# Nanobody edits against Bradyrhizobium japonicum ID483

The target is the putative protein ID483 (AF322013) from Bradyrhizobium japonicum.

Target sequence: MPKKAVKLPNGAVWASQKDAEAHFREIRDKFPPRNKIGPGPEFEDLLALLTLYDINWPAEESKIGSGVSYFETRINRTNGGRTIGFWVVRSDGTSLDFSFIKAIAWASRQS

Starting nanobody, numbered sequentially along the chain: DVQLVESGGGLVQPGGSLRLSCAASESISSYPLMAWYRQGPGEQRELVAVISRSGNTIYADSVKGRFTISRDNAKNMVYLLMSNLRPEDTAVYYCNRLAPIPWGQGTQVTVSS

Co-folded model of the target and the binder:
């Protein structure tokens, strides 16, 4: 089946969702829990991804909120087990999780 | 902290146009993203347009095709050209770099017949 490219507003491009997912998994693995993802190339990729995902989300559910301070990874527990996921820490100190898989799928549809 | 000052708002009839300006207190050429938000009466602040360092843009569906974000790094300015304005575009408009900086006062846009 034809692959759909994933393009982010910062200029990052991958030929497929799978390639983009591999990139963000690599970021997740590089920054295990208790490690901040601050300014730098990983931060810029995450910010670009989240911005594209967030722009059409209802404002009351915005993940970016007042602005992004840093990203990090955390262990999320679910009914089926646990996962490690990205969290955004906002300028006011609050934080929320977001799914990079869903954000990449969304970005693919915008290409 | 960079300070961002919005201007260019006003009262306009439906179908009209306005150009908003955002003046930055320091060079914006290194910022990965610059953005416009808006906040309508009784609503939360929402993201409407984003422009990257390289000039790539994204828009909220509600404004796509009607609004154009641009940046002039030499003048440290970000612009929002709004055309075919509608009553639902009535809001205070803010610019931001999508980073932990204080919001400016914004600039009021009112679209009313």
């Amino acid at each position: 089946m034809p692959k759909k490219a994933v393009k982010l507003p910062n200029g990052a491009v991958w030929a497929s969702q799978k390639d983009a997912e591999a990139h963000f998994r690599e970021i997740r693995d590089k920054f295990p829990p208790r490690n901040k993802i601050g300014p730098g190339p990983e931060f810029e990729d995450l910010l670009a991804l989240l911005t594209l995902y967030d722009i059409n989300w209802p404002a009351e559910e915005s993940k970016i909120g007042s602005g992004v301070s840093y990203f990090e990874t955390r262990i999320n527990r679910t009914n089926g087990g646990r996962t490690i996921g990205f969290w955004v820490v906002r300028s006011d100190g609050t934080s929320l999780d977001f799914s990079f898989i869903k954000a990449i799928a969304w970005a693919s549809r915008q290409s | 902290d960079v300070q961002l000052v919005e201007s260019g708002g006003g009262l306009v009839q439906p179908g009209g146009s306005l150009r908003l300006s955002c003046a930055a207190s320091e060079s914006i050429s290194s910022y990965p993203l610059m953005a416009w938000y808006r906040q309508g009466p009784g609503e939360q602040r929402e993201l409407v347009a984003v422009i990257s360092r390289s000039g790539n843009t994204i828009y909220a569906d509600s404004v796509k095709g009607r609004f154009t974000i641009s940046r002039d790094n030499a003048k440290n300015m970000v612009y929002l050209l709004m055309s075919n304005l509608r009553p639902e575009d009535t809001a205070v408009y803010y610019c931001n770099r999508l980073a932990p900086i204080p919001w400016g006062q914004g600039t009021q846009v009112t679209v009313s017949s």

All structures and binding effects here are model predictions, not experimental findings.

## L98->I/A99->V

The first candidate made the CDR3 edits L98->I/A99->V, and predicted affinity was higher. Binder L98 had rested against target T51, whereas isoleucine reached target L47, I64 and V68 and formed a backbone hydrogen bond with V68. Binder A99 had only grazed the target, but valine packed against its F43, L47 and V68. The branched side chains probably suited this hydrophobic patch, though their contributions could not be separated. The pair became part of the working design.

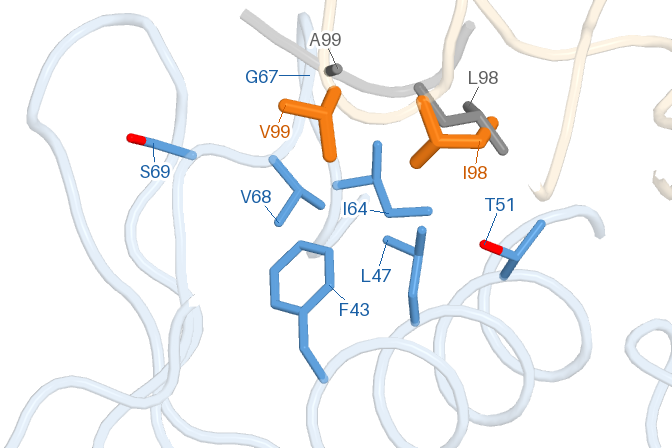
L98->I/A99->V near target F43, L47, T51, I64 and V68, with old side chains gray, new ones orange and target residues blue. Throughout, dashed lines are the polar contacts of just the one model drawn; the text follows the consensus of the predictions, so the two can differ.

## I58->Y/I98->T

Combining I58->Y in CDR2 with I98->T in CDR3 was expected to hurt greatly. Binder I58 had packed against target P9, T51, L52 and I55, while I98 lay in the patch around target I64. The model could not place this candidate reliably, so there were no new contacts to interpret. Added bulk at 58 or added polarity at 98 could have been responsible. Neither edit was kept.

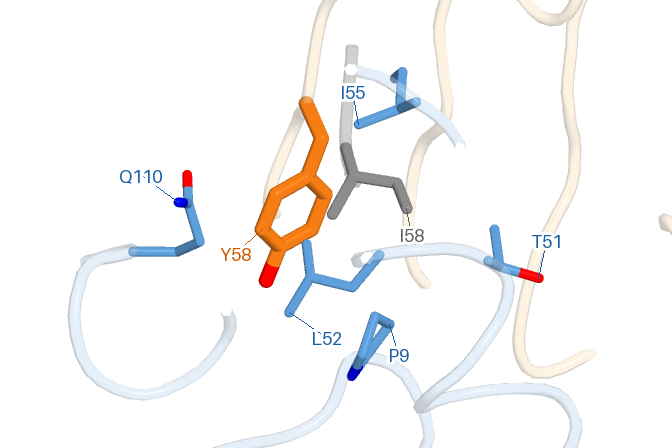
I58->Y with target P9, T51, L52 and I55.

## Y59->E/I98->M

With Y59->E/I98->M, predicted affinity was lower. Binder position 59, in CDR2, hardly met the target as either residue. Methionine at 98 kept the backbone bond to target V68 but traded packing on L47, I64 and V68 for T51. Binder L33 and I58 also lost target T51. A flexible, unbranched chain may have fitted less well, although the new charge at 59 could also have mattered. The working design stood.

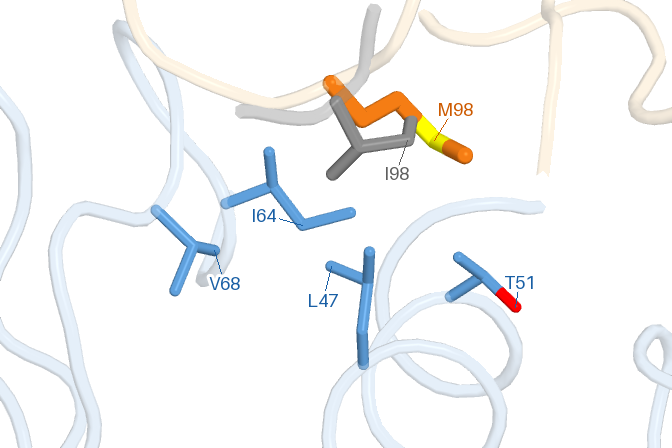
I98->M with target L47, T51, I64 and V68.

## L33->Y/I58->V

Predicted affinity fell sharply for L33->Y/I58->V, and the candidate was dropped. In CDR1, binder L33 had packed on target L47 and T51. Tyrosine kept L47, reached P9 and A48, and hydrogen-bonded to the backbone of target N10, but left T51. The shorter valine at 58 also lost T51 while retaining target P9, L52 and I55. The new hydrogen bond may have been poor compensation for looser packing along the target helix.

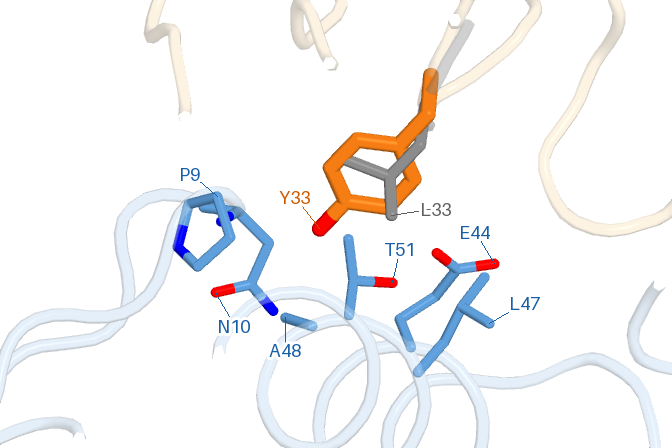
L33->Y with target P9, N10, L47, A48 and T51.

## P32->I/I58->Y

The edits P32->I/I58->Y were expected to hurt badly. Binder P32, in CDR1, had touched target E44, while isoleucine met N10 instead. Tyrosine at 58 kept target P9 and L52 but lost T51 and I55. Binder S52 and N56 both lost their hydrogen bonds to the target P9 backbone, suggesting that the ring displaced CDR2, though the edit at 32 may have contributed. Both were discarded.

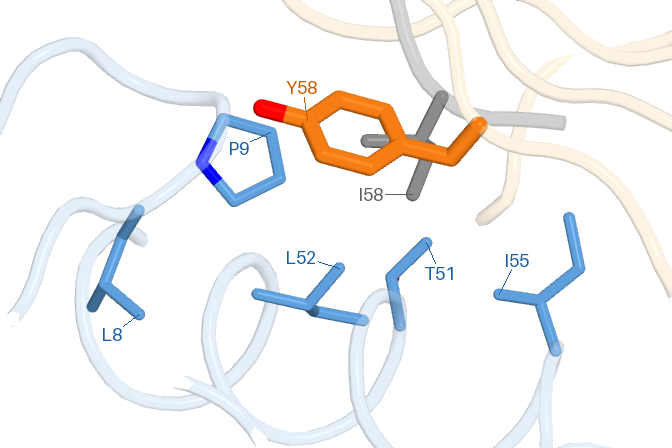
I58->Y with target L8, P9, T51, L52 and I55.

## P32->Y

On its own, P32->Y lowered predicted affinity. Where proline had touched only target E44, tyrosine packed on N10, E44, L47 and A48 and hydrogen-bonded to the N10 backbone. These richer contacts did not explain the result. Losing proline's restraint on CDR1 might have carried a cost in this setting. The working design kept P32.

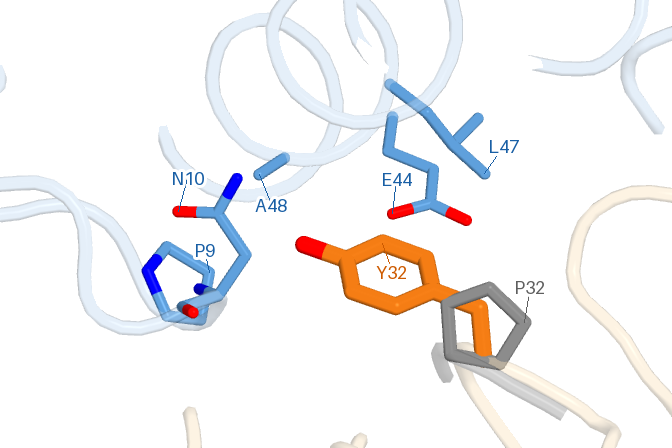
P32->Y with target P9, N10, E44, L47 and A48.

## P100->A

The CDR3 edit P100->A was expected to help. Proline had packed on target G67 and S91. Alanine kept S91 and added a backbone hydrogen bond with target V68. Unlike proline, alanine has a backbone NH to donate, which plausibly let CDR3 pair more fully with this target loop. The gain came despite binder I98 and V99 losing some packing, including on target V68. A100 was carried forward.

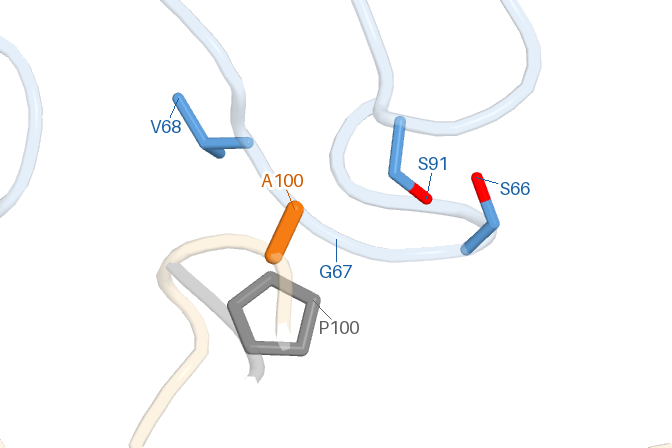
P100->A with target S66, G67, V68 and S91.

## R53->Q/I98->Q

R53->Q/I98->Q gave a much lower predicted affinity. Binder R53, in CDR2, had formed a salt bridge with target E44, and neutral glutamine found no lasting partner. Glutamine at 98 kept the backbone bond to target V68, touched L47 and hydrogen-bonded to T51, but gave up I64. Both the lost charge pair and a polar group in hydrophobic surroundings were plausible costs. The working design was unchanged.

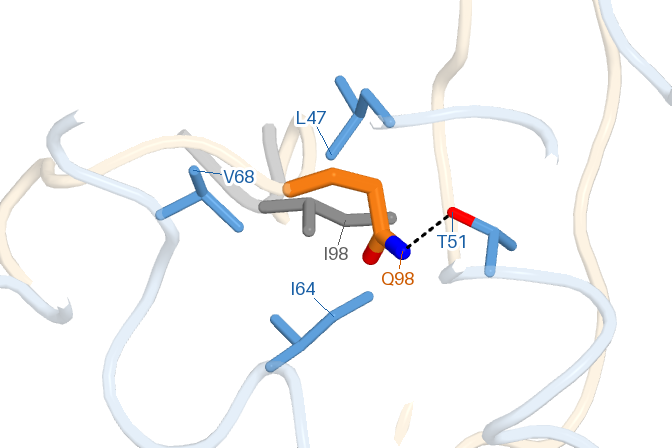
I98->Q with target L47, T51, I64 and V68.

## L33->F

Predicted affinity was about the same with L33->F. Leucine had packed on target L47 and T51, while phenylalanine kept L47 and exchanged T51 for P9, N10 and A48. The position apparently had room for a ring, with the new packing roughly balancing the old. L33 stayed in the working design.

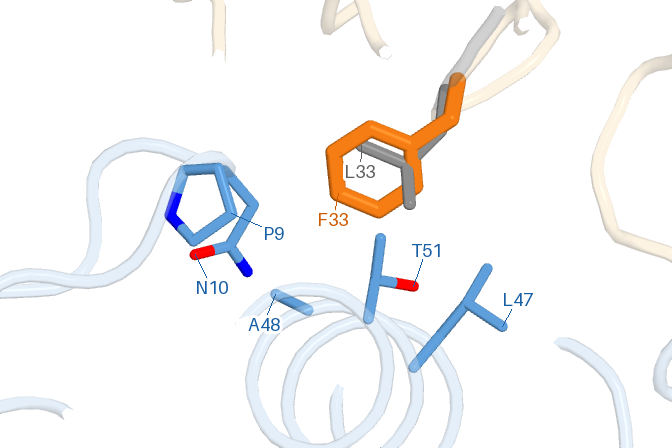
L33->F with target P9, N10, L47, A48 and T51.

## I98->L

Restoring the starting leucine through I98->L was expected to hurt. Isoleucine now packed on target T51 and I64, whereas leucine touched L47, though the backbone bond to V68 survived. Binder L33 and V50 also lost target T51. Because these residues are isomers, the comparison pointed to shape rather than hydrophobicity alone: branching close to the backbone seemed to seat CDR3 better. I98 was retained.

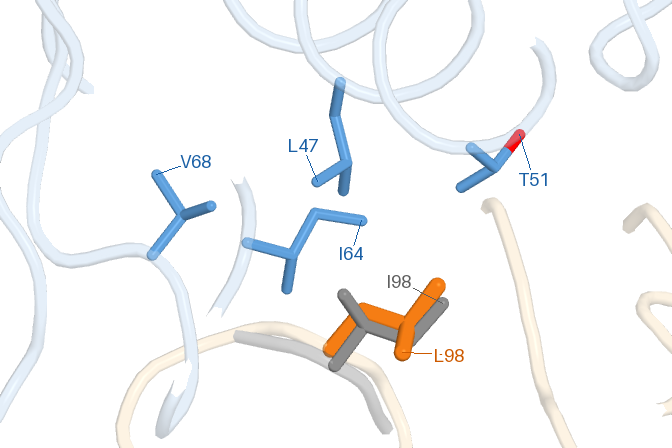
I98->L with target L47, T51, I64 and V68.

## S52->R

For the CDR2 edit S52->R, predicted affinity was far lower. The small serine had hydrogen-bonded to the backbone of target P9. No dependable binding arrangement emerged for arginine, so its contacts were unknown. A long, charged side chain may simply not have fitted so close to the target loop. The working design kept S52.

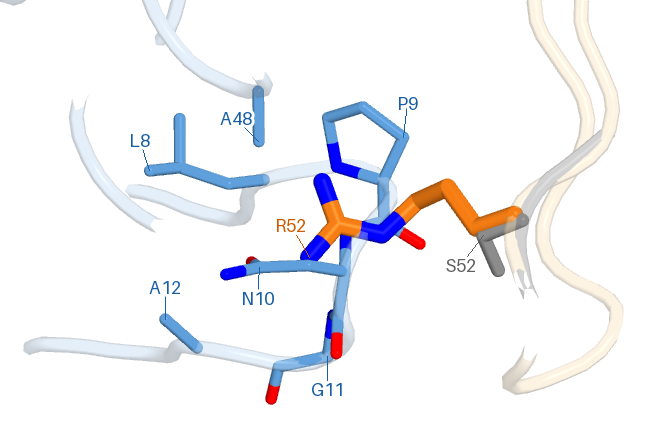
S52->R laid onto the working design's pose, with target L8, P9, N10, G11 and A48.

## P32->D/I58->F

The candidate carrying P32->D/I58->F showed a large drop in predicted affinity. Aspartate replaced proline's packing on target E44 with a nearby negative charge, which would be expected to repel it. Phenylalanine at 58 kept target P9 and L52 and reached L8, but lost T51 and I55. Binder N56 also let go of target P9. As with tyrosine, a ring at 58 accompanied a disturbed CDR2, though its cost could not be separated from the aspartate's. Neither edit went forward.

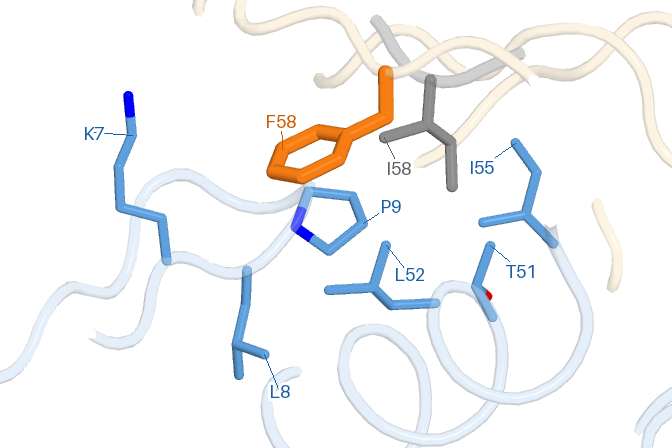
I58->F with target L8, P9, T51, L52 and I55.

## P32->Y/I101->G

Together, P32->Y/I101->G raised predicted affinity. In place of proline's contact with target E44 alone, tyrosine packed on F43, E44 and L47 and hydrogen-bonded to the backbone of G40, rather than N10 as it had earlier. Binder position 101, in CDR3, had no persistent target contact before or after.

Glycine may have eased the CDR3 conformation, and A100 had also been added since tyrosine was last tried. The gain therefore could not be assigned to tyrosine alone. Both edits entered the working design.

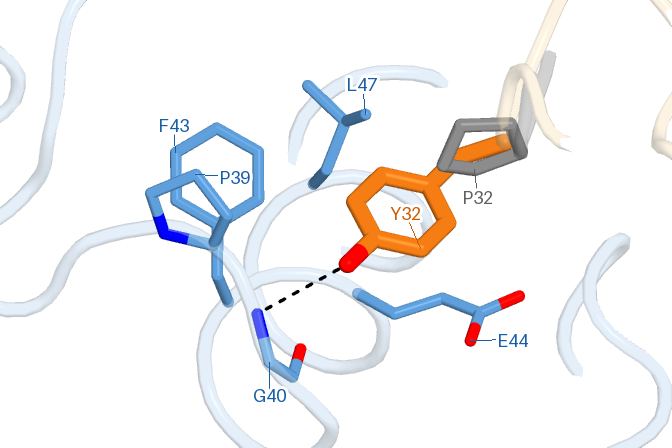
P32->Y with target P39, G40, F43, E44 and L47.

## V50->Y

V50->Y, in CDR2, was expected to hurt severely. Valine had packed on target T51. Tyrosine kept that contact and reached target P9, but binder L33 and I58 both lost T51. The ring probably crowded its neighbors away from the helix, so the working design retained the compact valine.

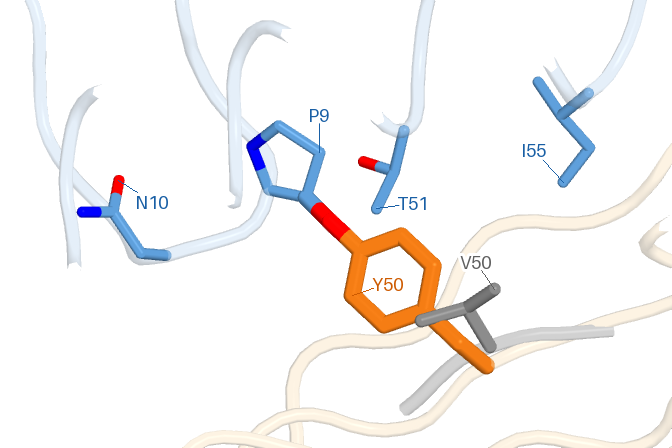
V50->Y with target P9, N10, T51 and I55.

## I58->M/A100->Q

Predicted affinity was much lower after I58->M/A100->Q. Methionine kept target P9, L52 and I55 but, like the other replacements at 58 that could be modelled, lost T51. Glutamine at 100 preserved the backbone bond with target V68 without the packing alanine now made on S69 and S91. Framework residue Q44 of the binder also left target A59 and E60, suggesting a wider shift. The pair was rejected, with neither edit's share known.

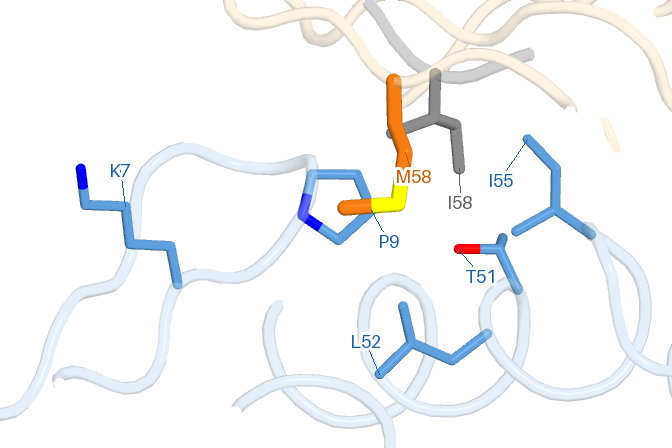
I58->M with target P9, T51, L52 and I55.

## Y32->P/L33->F

Y32->P/L33->F left predicted affinity essentially unchanged. Proline touched target E44 and L47 but lacked tyrosine's F43 packing and G40 hydrogen bond. Phenylalanine again kept target L47 and traded T51 for contacts including P9 and A48. Tyrosine at 32 thus appeared dispensable, at least beside F33, which was further reason not to credit it alone for the earlier gain. The working design kept Y32 and L33.

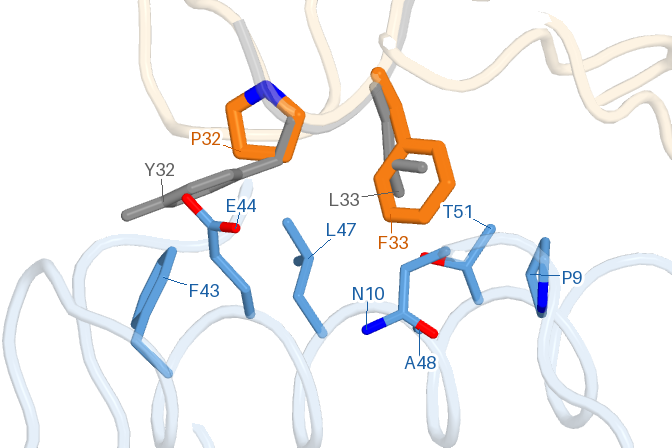
Y32->P/L33->F with target P9, F43, E44, L47, A48 and T51.

## Y32->F/S52->G

Removing hydroxyl groups with Y32->F/S52->G was expected to hurt. Phenylalanine kept target E44 and L47 and touched N10, but lost F43 and the hydrogen bond to G40. Glycine at 52 only brushed target P9, where serine had bonded to the backbone, and binder N56 lost its own bond to P9. Weaker anchoring of CDR2 was a likely cost, though the edits were not separated. Neither was adopted.

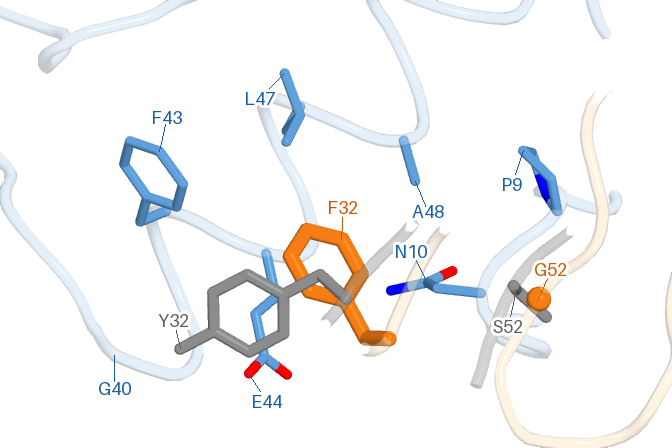
Y32->F/S52->G with target P9, N10, G40, F43, E44 and L47.

## R53->N

The single edit R53->N lowered predicted affinity greatly. Arginine's salt bridge with target E44 disappeared, and the short, neutral asparagine made no stable target contact. Binder Y32 also lost target G40 and F43. Consistent with the earlier glutamine candidate, this suggested that polarity could not substitute for arginine's charge and reach. R53 was kept.

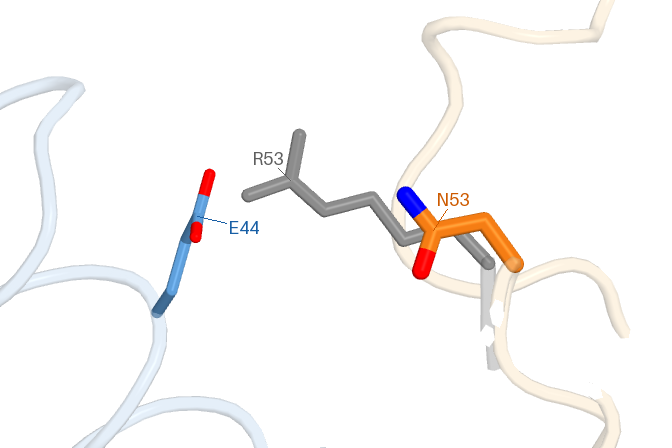
R53->N with target E44.

## The final design and what the target wants

The best design overall carried P32->Y/L98->I/A99->V/P100->A/I101->G. Its predicted affinity was far higher than that of the starting nanobody, and its interface was modelled with confidence.

Final sequence: DVQLVESGGGLVQPGGSLRLSCAASESISSYYLMAWYRQGPGEQRELVAVISRSGNTIYADSVKGRFTISRDNAKNMVYLLMSNLRPEDTAVYYCNRIVAGPWGQGTQVTVSS

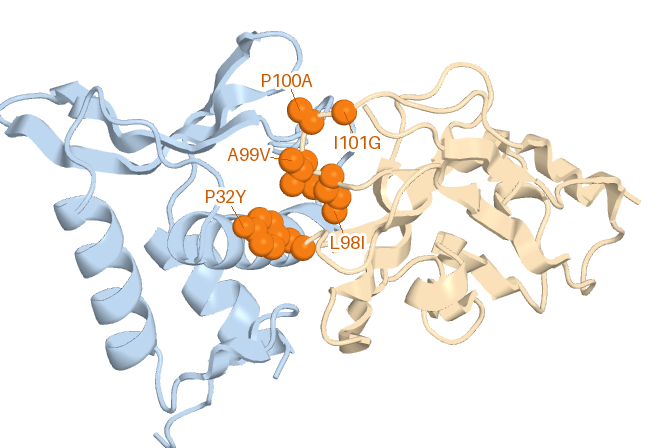
The whole final complex, with the target pale blue, the binder pale orange and side chains that differ from the start as orange spheres.

In CDR2, the predictions favored a long, positive side chain at 53 to pair with target E44, a small hydrogen-bonding serine at 52 beside target P9, and compact, branched hydrophobic residues at 50 and 58 against the helix around target T51. Every candidate that replaced I58 had much lower predicted affinity, although each also carried another edit. Binder N56 at target P9, and binder framework L47 and D61 at target I55 and N56 respectively, contributed contacts but were never varied.

In CDR3, the predictions favored isoleucine at 98 against target I64 and alanine at 100, with both backbones bonding to target V68. V99, against target F43, and the non-contacting G101 were each supported only as part of a pair. CDR1 was more tolerant: leucine or phenylalanine at 33 served against target L47, and the value of tyrosine at 32 depended on its setting.

The predictions argued against bulky residues at binder positions 50, 52 and 58, and against neutralizing 53. Less directly, they disfavored polar side chains at 98 and a negative charge near target E44. Extra contacts alone were a poor guide, and the better-supported approach was to preserve the close fit of CDR2 while letting the CDR3 backbone pair with the target.